A nanobody against a DUF4332 domain-containing protein

The target is a DUF4332 domain-containing protein from Candidatus Omnitrophica bacterium 4484_70.2, possibly one domain of the full protein.

Target sequence: MIDPGLNFFIKELVHYLKVEKVKELIEKDLDLVEYVKSKYGVWMGIVMGFLAGKPHLLQQLKNITTSDLLKMIKETRPDIYKVLETDKGKKWIEKQDLSKFFQF

Starting nanobody, numbered sequentially along the chain: EVQLQESGGGLVQAGGSLRLSCAASGSISSEDIVGWYRQAPGKQREVVAVIFSRGRTEYVDSVKGRFTISRDNAKNTVYLQMNSLKPEDTAVYYCNVFFPEEPPRDEWGKGTLVTVSS

Structure prediction before any mutation:
Amino acid sequence: MIDPGLNFFIKELVHYLKVEKVKELIEKDLDLVEYVKSKYGVWMGIVMGFLAGKPHLLQQLKNITTSDLLKMIKETRPDIYKVLETDKGKKWIEKQDLSKFFQF
Amino acid sequence: EVQLQESGGGLVQAGGSLRLSCAASGSISSEDIVGWYRQAPGKQREVVAVIFSRGRTEYVDSVKGRFTISRDNAKNTVYLQMNSLKPEDTAVYYCNVFFPEEPPRDEWGKGTLVTVSS
């Protein structure tokens, strides 16, 4: 079970993703986390500020599965979810290491 | 470009209250993320409170129950109501707006000093 605060932060980021950009990342086999860090560094700083001193939440983030992420995307961005249901999209999302969001 | 100006800072005794305001020179939409940050002497700037695009507020644990962030979109203004102030709350308080549209960017205010005496 994902902490509601973590769920909220992930859904907020998913809210800002554009389907066209996700298609591009899949087509070019690019790293989602590196893209997010490069474009949403300020938002990442906001999240890290709230998670400072909460090591159990940071550990939970490191353990988030692609199944957890896909469920959140299905709930908030069905247009993106549809792209991720393709064979290429499924393979691409399985490569993503979400624990990298919080590594410097 | 949008410019931010904070006001409402000052000297207050512990247990007292202050209300900070942040006026924006342009439109801030409900999709934009607004927040308050603070920097105490010798420390790094830290997040205090944020309103996310879908209206959810988040607070750092040290201010929960004491501080309230709000916004008035008609006035392009963000507020921080600070109650039960402690000397640990002494800092320069900054307003920030994060604009998530490509390319994502933020704007900072110049800051307002809050001093809480014991």
């Amino acid at each position: 079970m994902i902490d509601p605060g973590l769920n909220f932060f992930i859904k907020e980021l998913v809210h800002y993703l554009k389907v066209e950009k996700v298609k591009e990342l899949i087509e070019k086999d690019l790293d989602l986390v590196e893209y997010v860090k490069s474009k949403y560094g300020v938002w990442m700083g906001i999240v890290m500020g709230f998670l400072a001193g909460k090591p159990h939440l940071l550990q939970q983030l490191k353990n988030i599965t692609t199944s957890d992420l896909l469920k959140m995307i299905k709930e908030t961005r069905p247009d993106i979810y549809k792209v991720l249901e393709t064979d290429k999209g499924k393979k691409w999302i399985e490569k993503q290491d979400l624990s990298k969001f919080f590594q410097f | 470009e949008v410019q931010l100006q904070e006001s409402g800072g000052g000297l207050v005794q512990a247990g007292g209250s202050l209300r900070l305001s942040c006026a924006a020179s342009g439109s801030i939409s409900s999709e934009d993320i607004v927040g308050w940050y603070r920097q105490a002497p010798g420390k790094q700037r830290e997040v205090v409170a944020v309103i996310f695009s879908r209206g959810r507020t988040e607070y750092v644990d040290s201010v929960k129950g004491r501080f309230t962030i709000s916004r008035d979109n008609a006035k392009n203004t963000v507020y921080l109501q600070m109650n039960s102030l402690k000397p640990e709350d002494t800092a320069v308080y900054y307003c920030n707006v994060f604009f998530p549209e490509e390319p994502p960017r933020d704007e900072w205010g110049k800051g307002t000093l809050v001093t809480v005496s014991s």

All structures and binding outcomes described here are computed predictions, and none has been measured.

1. Pro104Val changes a CDR3 residue of the nanobody that rests against the target's Lys39 and Tyr40. Compared with the starting design, the mutation is likely a wash. Valine touches the same target residues as proline. Both are compact and nonpolar, so the spot seems to accept a small hydrocarbon group without needing the backbone restraint of a ring. The starting design remains the running best.

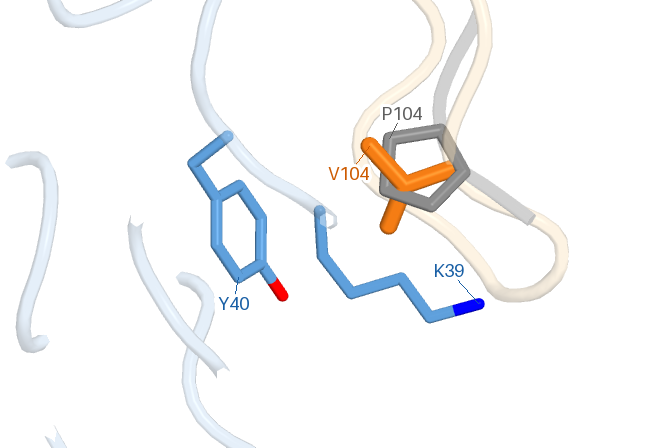
Pro104Val beside the target's Lys39 and Tyr40, with the old side chain in gray, the new one in orange and target residues in blue. These views use one predicted model apiece and draw its polar contacts as dashes; the discussion ignores those that don't recur across predictions.

2. Glu58Phe and Tyr59Phe come together in CDR2, where Glu58 lies against the target's Phe9 and Phe50 and Tyr59 only grazes Phe50. Here the pair is predicted to keep binding steady. Phe58 meets the same rings as the glutamate, and Phe59 makes no lasting contact. The nanobody's Ile33 and Phe52 pick up the target's Trp43, but its Val47, Val50 and Phe52 all let go of Phe50. The mutant appears to trade one set of hydrophobic contacts for another, and neither mutation is kept.

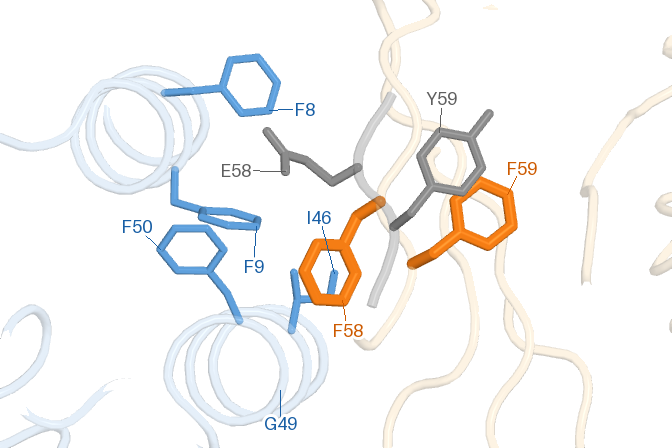
Glu58Phe and Tyr59Phe with the target's Phe8, Phe9, Ile46, Gly49 and Phe50.

3. Arg56Phe replaces a CDR2 arginine that leans on the target's Phe8. With this mutation, the predicted verdict for binding is impairment. The mutant cannot be placed on the target with confidence, so there are no new contacts to read. Pairing one aromatic ring with another sounds reasonable, but this position may be too exposed to suit a purely hydrophobic side chain. Arg56 stays.

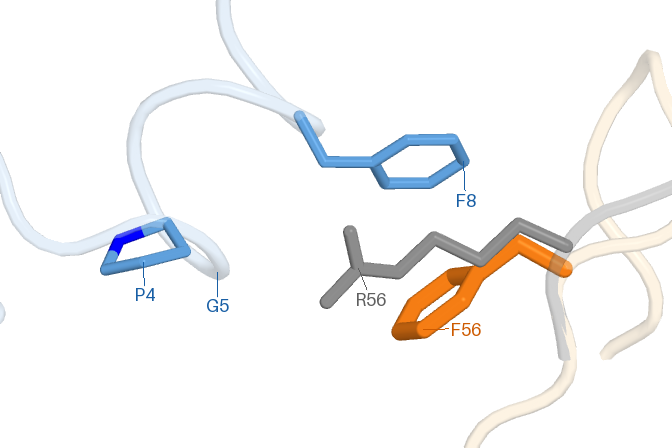
Arg56Phe near the target's Pro4, Gly5 and Phe8.

4. Arg56Gly removes the side chain that lies on the target's Phe8, and it comes with Pro104Val, next to the target's Lys39 and Tyr40. The combination is likely to make little difference. Gly56 only brushes Phe8, Val104 keeps the proline's contacts, and the nanobody's Arg54 settles more closely against the target's Glu12. Since Pro104Val is neutral alone, the arginine at 56 looks dispensable when glycine takes its place, perhaps because a more flexible backbone lets the loop adjust. The running best is unchanged.

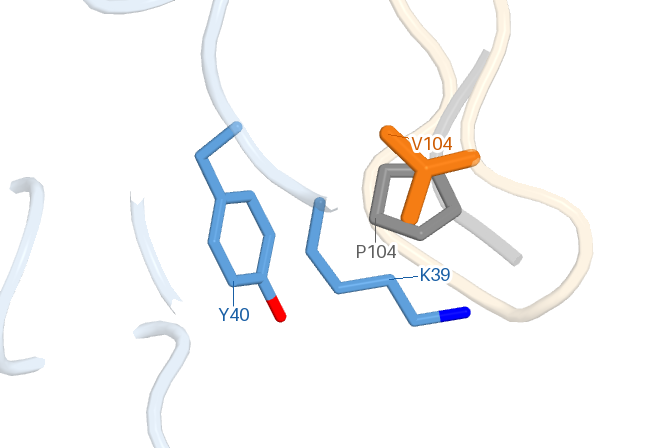
Pro104Val, one of this mutant's two mutations, with the target's Lys39 and Tyr40.

5. Glu102Ile alters a CDR3 glutamate that hydrogen bonds to the target's Tyr35. Here the mutation lowers predicted binding, and no reliable binding orientation emerges. Isoleucine cannot accept a hydrogen bond, and it gives up a negative charge in a region where the target carries Lys18 and Lys39. Either loss could matter, as could the effect of a branched side chain on the loop. Glu102 is retained.

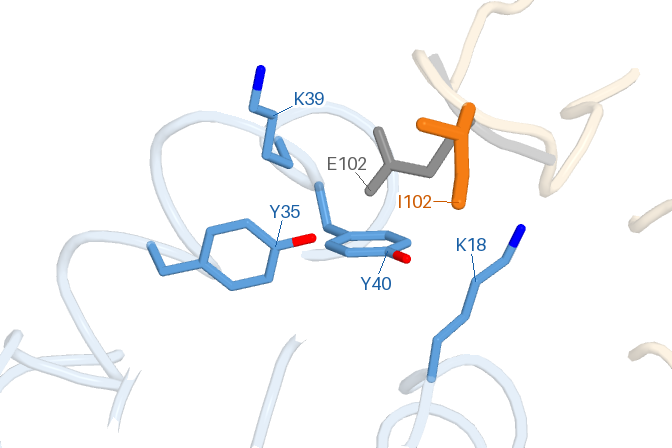
Glu102Ile, laid onto the earlier design's pose, with the target's Lys18, Tyr35, Lys39 and Tyr40.

6. Arg56Ile puts a branched aliphatic group in place of the CDR2 arginine beside the target's Phe8. If isoleucine is introduced, binding is expected to suffer. As with phenylalanine, the modelled complex is too uncertain to interpret. Loss of the charge is an incomplete explanation, because the glycine mutant loses it too and holds up. More plausibly, the loop is poorly served by a hydrophobic side chain here, and the mutation is dropped.

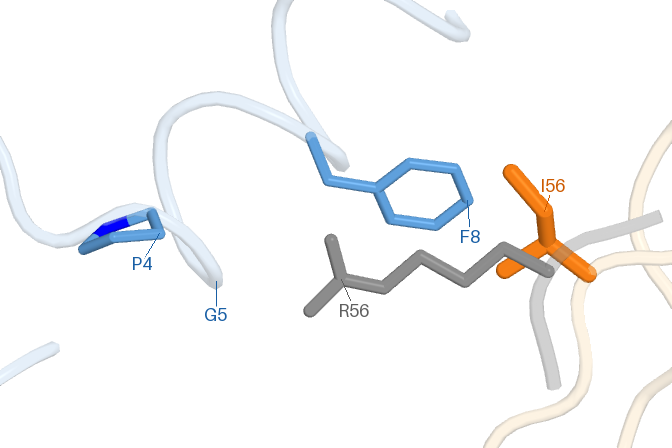
Arg56Ile near the target's Pro4, Gly5 and Phe8.

7. Tyr59Asp swaps a CDR2 ring that has only a glancing contact with the target's Phe50 for a short acid. It is likely a neutral change. Aspartate is just as marginal a neighbor of Phe50, although the nanobody's adjacent Val60 now reaches that ring. With so different a side chain tolerated, position 59 probably contributes little to the interface. The starting design is still the running best.

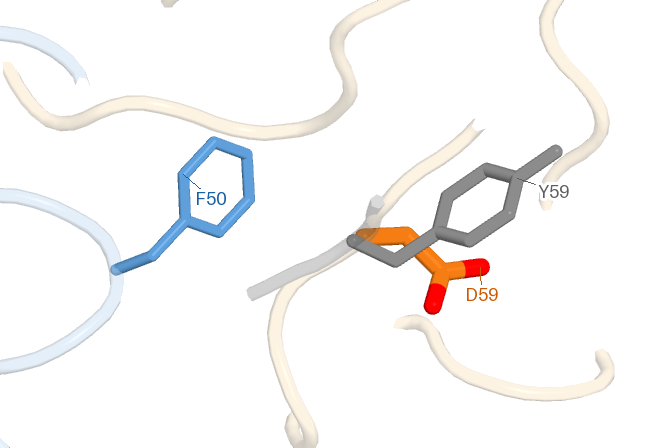
Tyr59Asp beside the target's Phe50.

8. Phe52Met and Pro100Val change two loops at once. Phe52, in CDR2, nestles among the target's Phe8, Phe9, Glu12, Ile46 and Phe50, while Pro100, in CDR3, sits against the target's Tyr16. Here the pair is predicted to weaken binding, and the mutant finds no convincing placement. Methionine may fill the aromatic pocket less well than a flat ring, or valine may loosen CDR3 over Tyr16. This mutant cannot separate those possibilities, and both mutations are discarded.

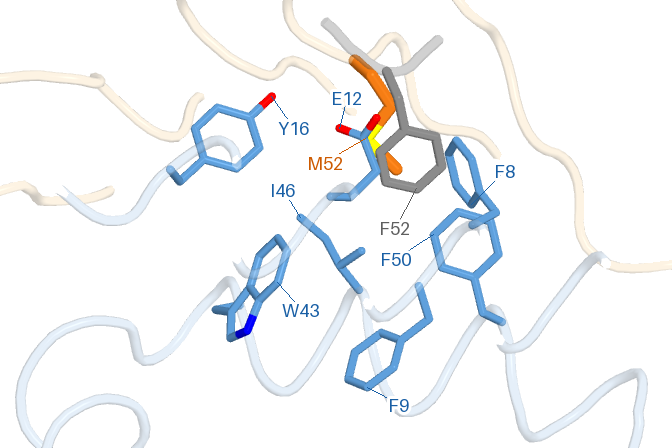
Phe52Met among the target's Phe8, Phe9, Glu12, Tyr16, Trp43, Ile46 and Phe50.

9. Arg56Ala trims the arginine that lies on the target's Phe8 to a methyl group. With alanine in place, the prediction is for poorer binding, again without a trustworthy complex. Bulk alone therefore cannot explain the results with phenylalanine and isoleucine. All three nonpolar replacements do worse, while glycine, tested alongside Pro104Val, is tolerated. Glycine's backbone freedom might make up for the missing arginine in a way the others cannot, but the contacts do not settle this. Arg56 remains.

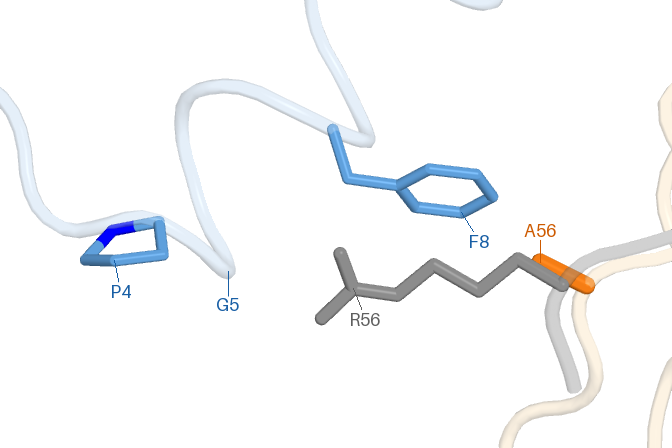
Arg56Ala near the target's Pro4, Gly5 and Phe8.

10. Arg54Gly removes a CDR2 side chain that forms a salt bridge with the target's Glu12 and lies along its Lys11. The mutation is likely to leave binding about where it is. Gly54 has no persistent contact with the target, so the salt bridge seems to be worth little overall. Exposed ion pairs compete with water, and the nanobody's Ser53 still hydrogen bonds to Glu12. The running best keeps its arginine.

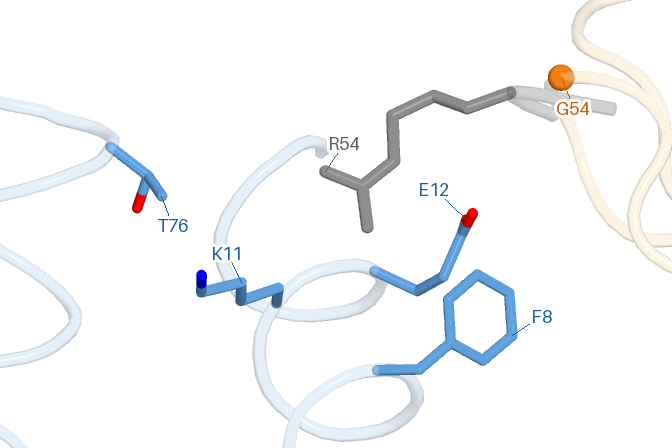
Arg54Gly with the target's Phe8, Lys11, Glu12 and Thr76.

11. Glu58Lys reverses the charge of the CDR2 residue lying against the target's Phe9 and Phe50. Here the mutation raises predicted binding. Lys58 keeps those contacts and extends to the target's Phe8. The nanobody's Arg56 also gains a salt bridge to Glu12, while its Ser53 loses a hydrogen bond to Tyr16. Aromatic faces are electron rich and generally suit a cation better than a carboxylate, and lysine's long hydrocarbon stem can lie across them. That may be why it helps where phenylalanine, paired with Tyr59Phe, does not. This mutant becomes the running best.

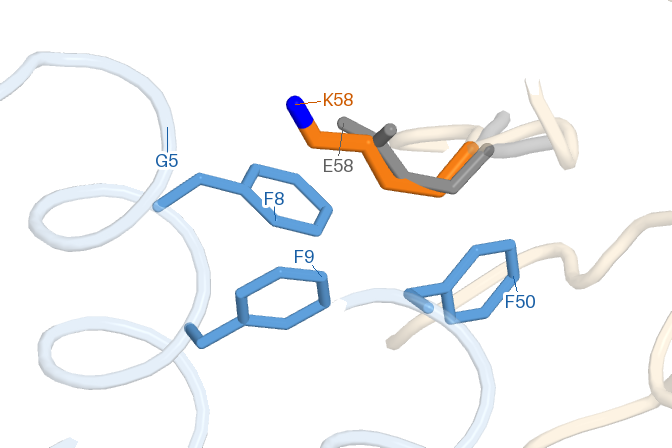
Glu58Lys with the target's Gly5, Phe8, Phe9 and Phe50.

12. Phe52Leu, made on the Lys58 design, changes the CDR2 ring surrounded by the target's Phe8, Phe9, Glu12, Ile46 and Phe50. If leucine is introduced, binding is predicted to fall sharply. No dependable complex is obtained, and this time the mutation stands alone. Leucine is hydrophobic, but it is smaller and lacks a flat face, so the pocket probably needs the shape of an aromatic ring. That also fits the earlier methionine mutant, without clearing Pro100Val of a share in that result. Phe52 stays.

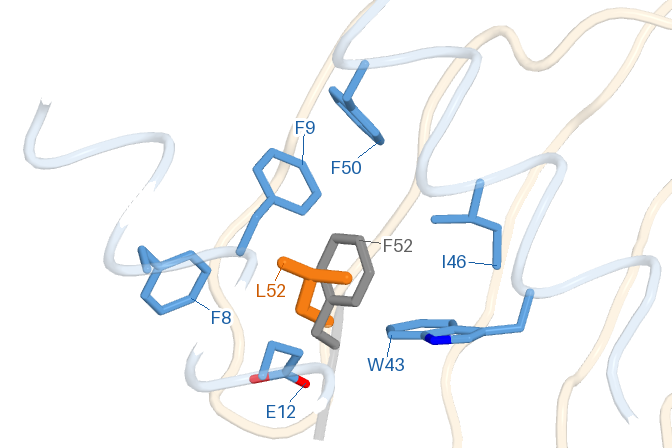
Phe52Leu among the target's Phe8, Phe9, Glu12, Trp43, Ile46 and Phe50.

13. Pro104Val returns, now on the Lys58 design, where the proline still touches the target's Lys39 and Tyr40. It is likely a wash. Valine preserves both contacts. Over in CDR2, Ser53 comes up against the target's Tyr16 and Arg56 loses its salt bridge to Glu12. Losing that bridge at no evident cost suggests it is not the main source of the gain from Lys58. The running best still carries Glu58Lys alone.

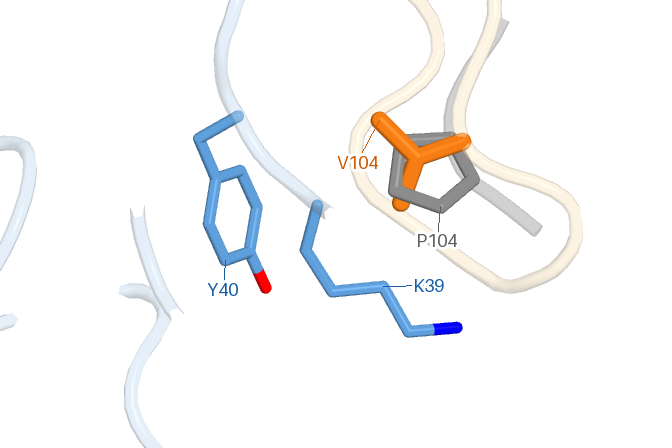
Pro104Val on the Lys58 design, beside the target's Lys39 and Tyr40.

14. Pro104Val is now joined by Asp106Gln, so the mutant changes both the CDR3 proline by the target's Lys39 and Tyr40 and the aspartate against its Val42. Here the pair is predicted to strengthen binding. Each new residue keeps its predecessor's partners, and the salt bridge from the nanobody's Arg56 to Glu12 again disappears. Because Pro104Val alone is neutral on this background, the gain points to Gln106, at least in the company of Val104. The contacts show no obvious cause, but a neutral amide should be easier than a carboxylate to hold against a nonpolar valine. Both mutations enter the running best.

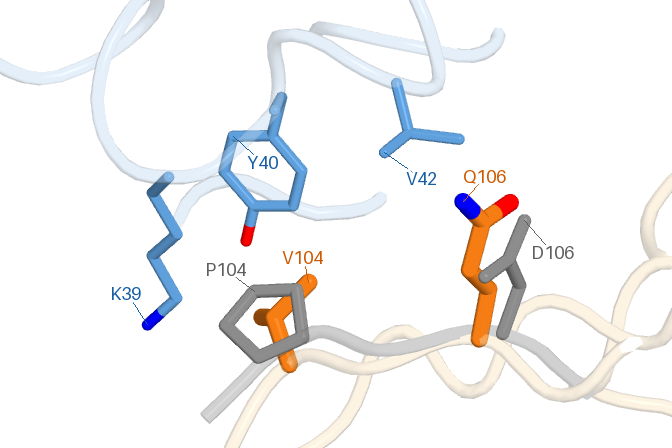
Pro104Val and Asp106Gln with the target's Lys39, Tyr40 and Val42.

15. Phe98Trp enlarges a CDR3 ring that, in the running best, contacts the target's Tyr40 and Val42. With tryptophan introduced, the predicted verdict is a large improvement. Trp98 keeps those partners and also reaches the target's Tyr16 and Trp43. The loop adjusts, with Pro103 moving onto the target's Lys39 and Tyr40, Val104 leaving Tyr40, and Glu102 giving up a salt bridge it had formed with Lys39. In CDR1, Glu31 loses its backbone hydrogen bond to Tyr16. The broader indole probably fills this aromatic hollow well enough to outweigh those polar losses. The mutation is carried forward.

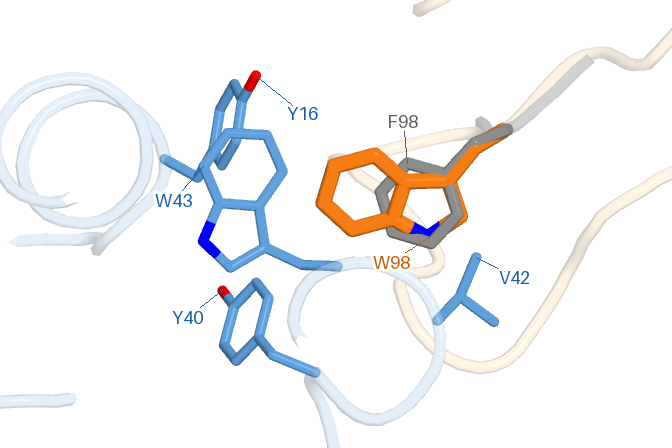
Phe98Trp among the target's Tyr16, Tyr40, Val42 and Trp43.

16. Arg54Pro replaces the CDR2 arginine, which now makes a salt bridge with the target's Glu12 and rests on its His15. The mutation is likely a major setback. Pro54 hardly reaches Glu12, and the neighboring Ser53 loses its backbone hydrogen bond to that residue. Farther off, Val60 leaves the target's Phe50 and Trp98 leaves Tyr16, although Glu31 regains its backbone hydrogen bond to Tyr16. Glycine was tolerated here on the starting design, so the missing arginine is probably not the main problem. Proline has no amide hydrogen and restricts the backbone, which may distort the turn and shift the whole nanobody. It is not kept.

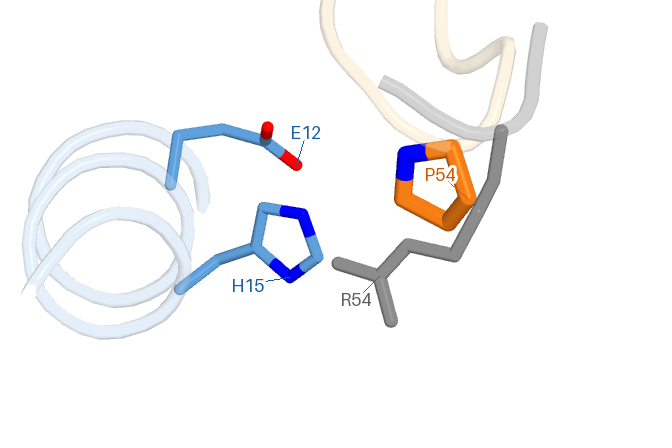
Arg54Pro beside the target's Glu12 and His15.

The best design overall is mutant 15, carrying Glu58Lys, Phe98Trp, Pro104Val and Asp106Gln. It is predicted to bind far better than the starting nanobody, and its interface is modelled with confidence.

Final sequence: EVQLQESGGGLVQAGGSLRLSCAASGSISSEDIVGWYRQAPGKQREVVAVIFSRGRTKYVDSVKGRFTISRDNAKNTVYLQMNSLKPEDTAVYYCNVWFPEEPVRQEWGKGTLVTVSS

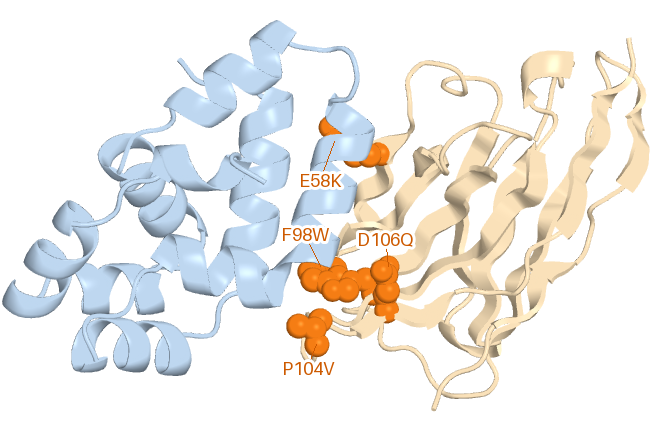
The whole final complex, with the target in pale blue, the nanobody in pale orange and the side chains that differ from the start as orange spheres.

The predictions favor a binder that covers this target's helical, aromatic surface with well-fitted rings. Nanobody position 52 does best as phenylalanine, set among the target's Phe8, Phe9, Trp43, Ile46 and Phe50. Position 98 does best as tryptophan, spanning the target's Tyr16, Tyr40, Val42 and Trp43. Around these anchors, the favored choices are a long cationic side chain at 58, across the target's phenylalanines, and neutral glutamine at 106, against Val42. Proline and valine serve about equally at 104, and 59 appears permissive.

Among the polar contacts, the predictions favor preserving a CDR2 backbone that lets Ser53 hydrogen bond to the target's Glu12, while the salt bridges from Arg54 and Arg56 seem to matter less. They argue against an aliphatic residue at 52, proline at 54, phenylalanine, isoleucine or alanine at 56, and isoleucine in place of Glu102. Added hydrophobic surface is favored where it fills a hollow in the target, and the edges of the site are better left polar.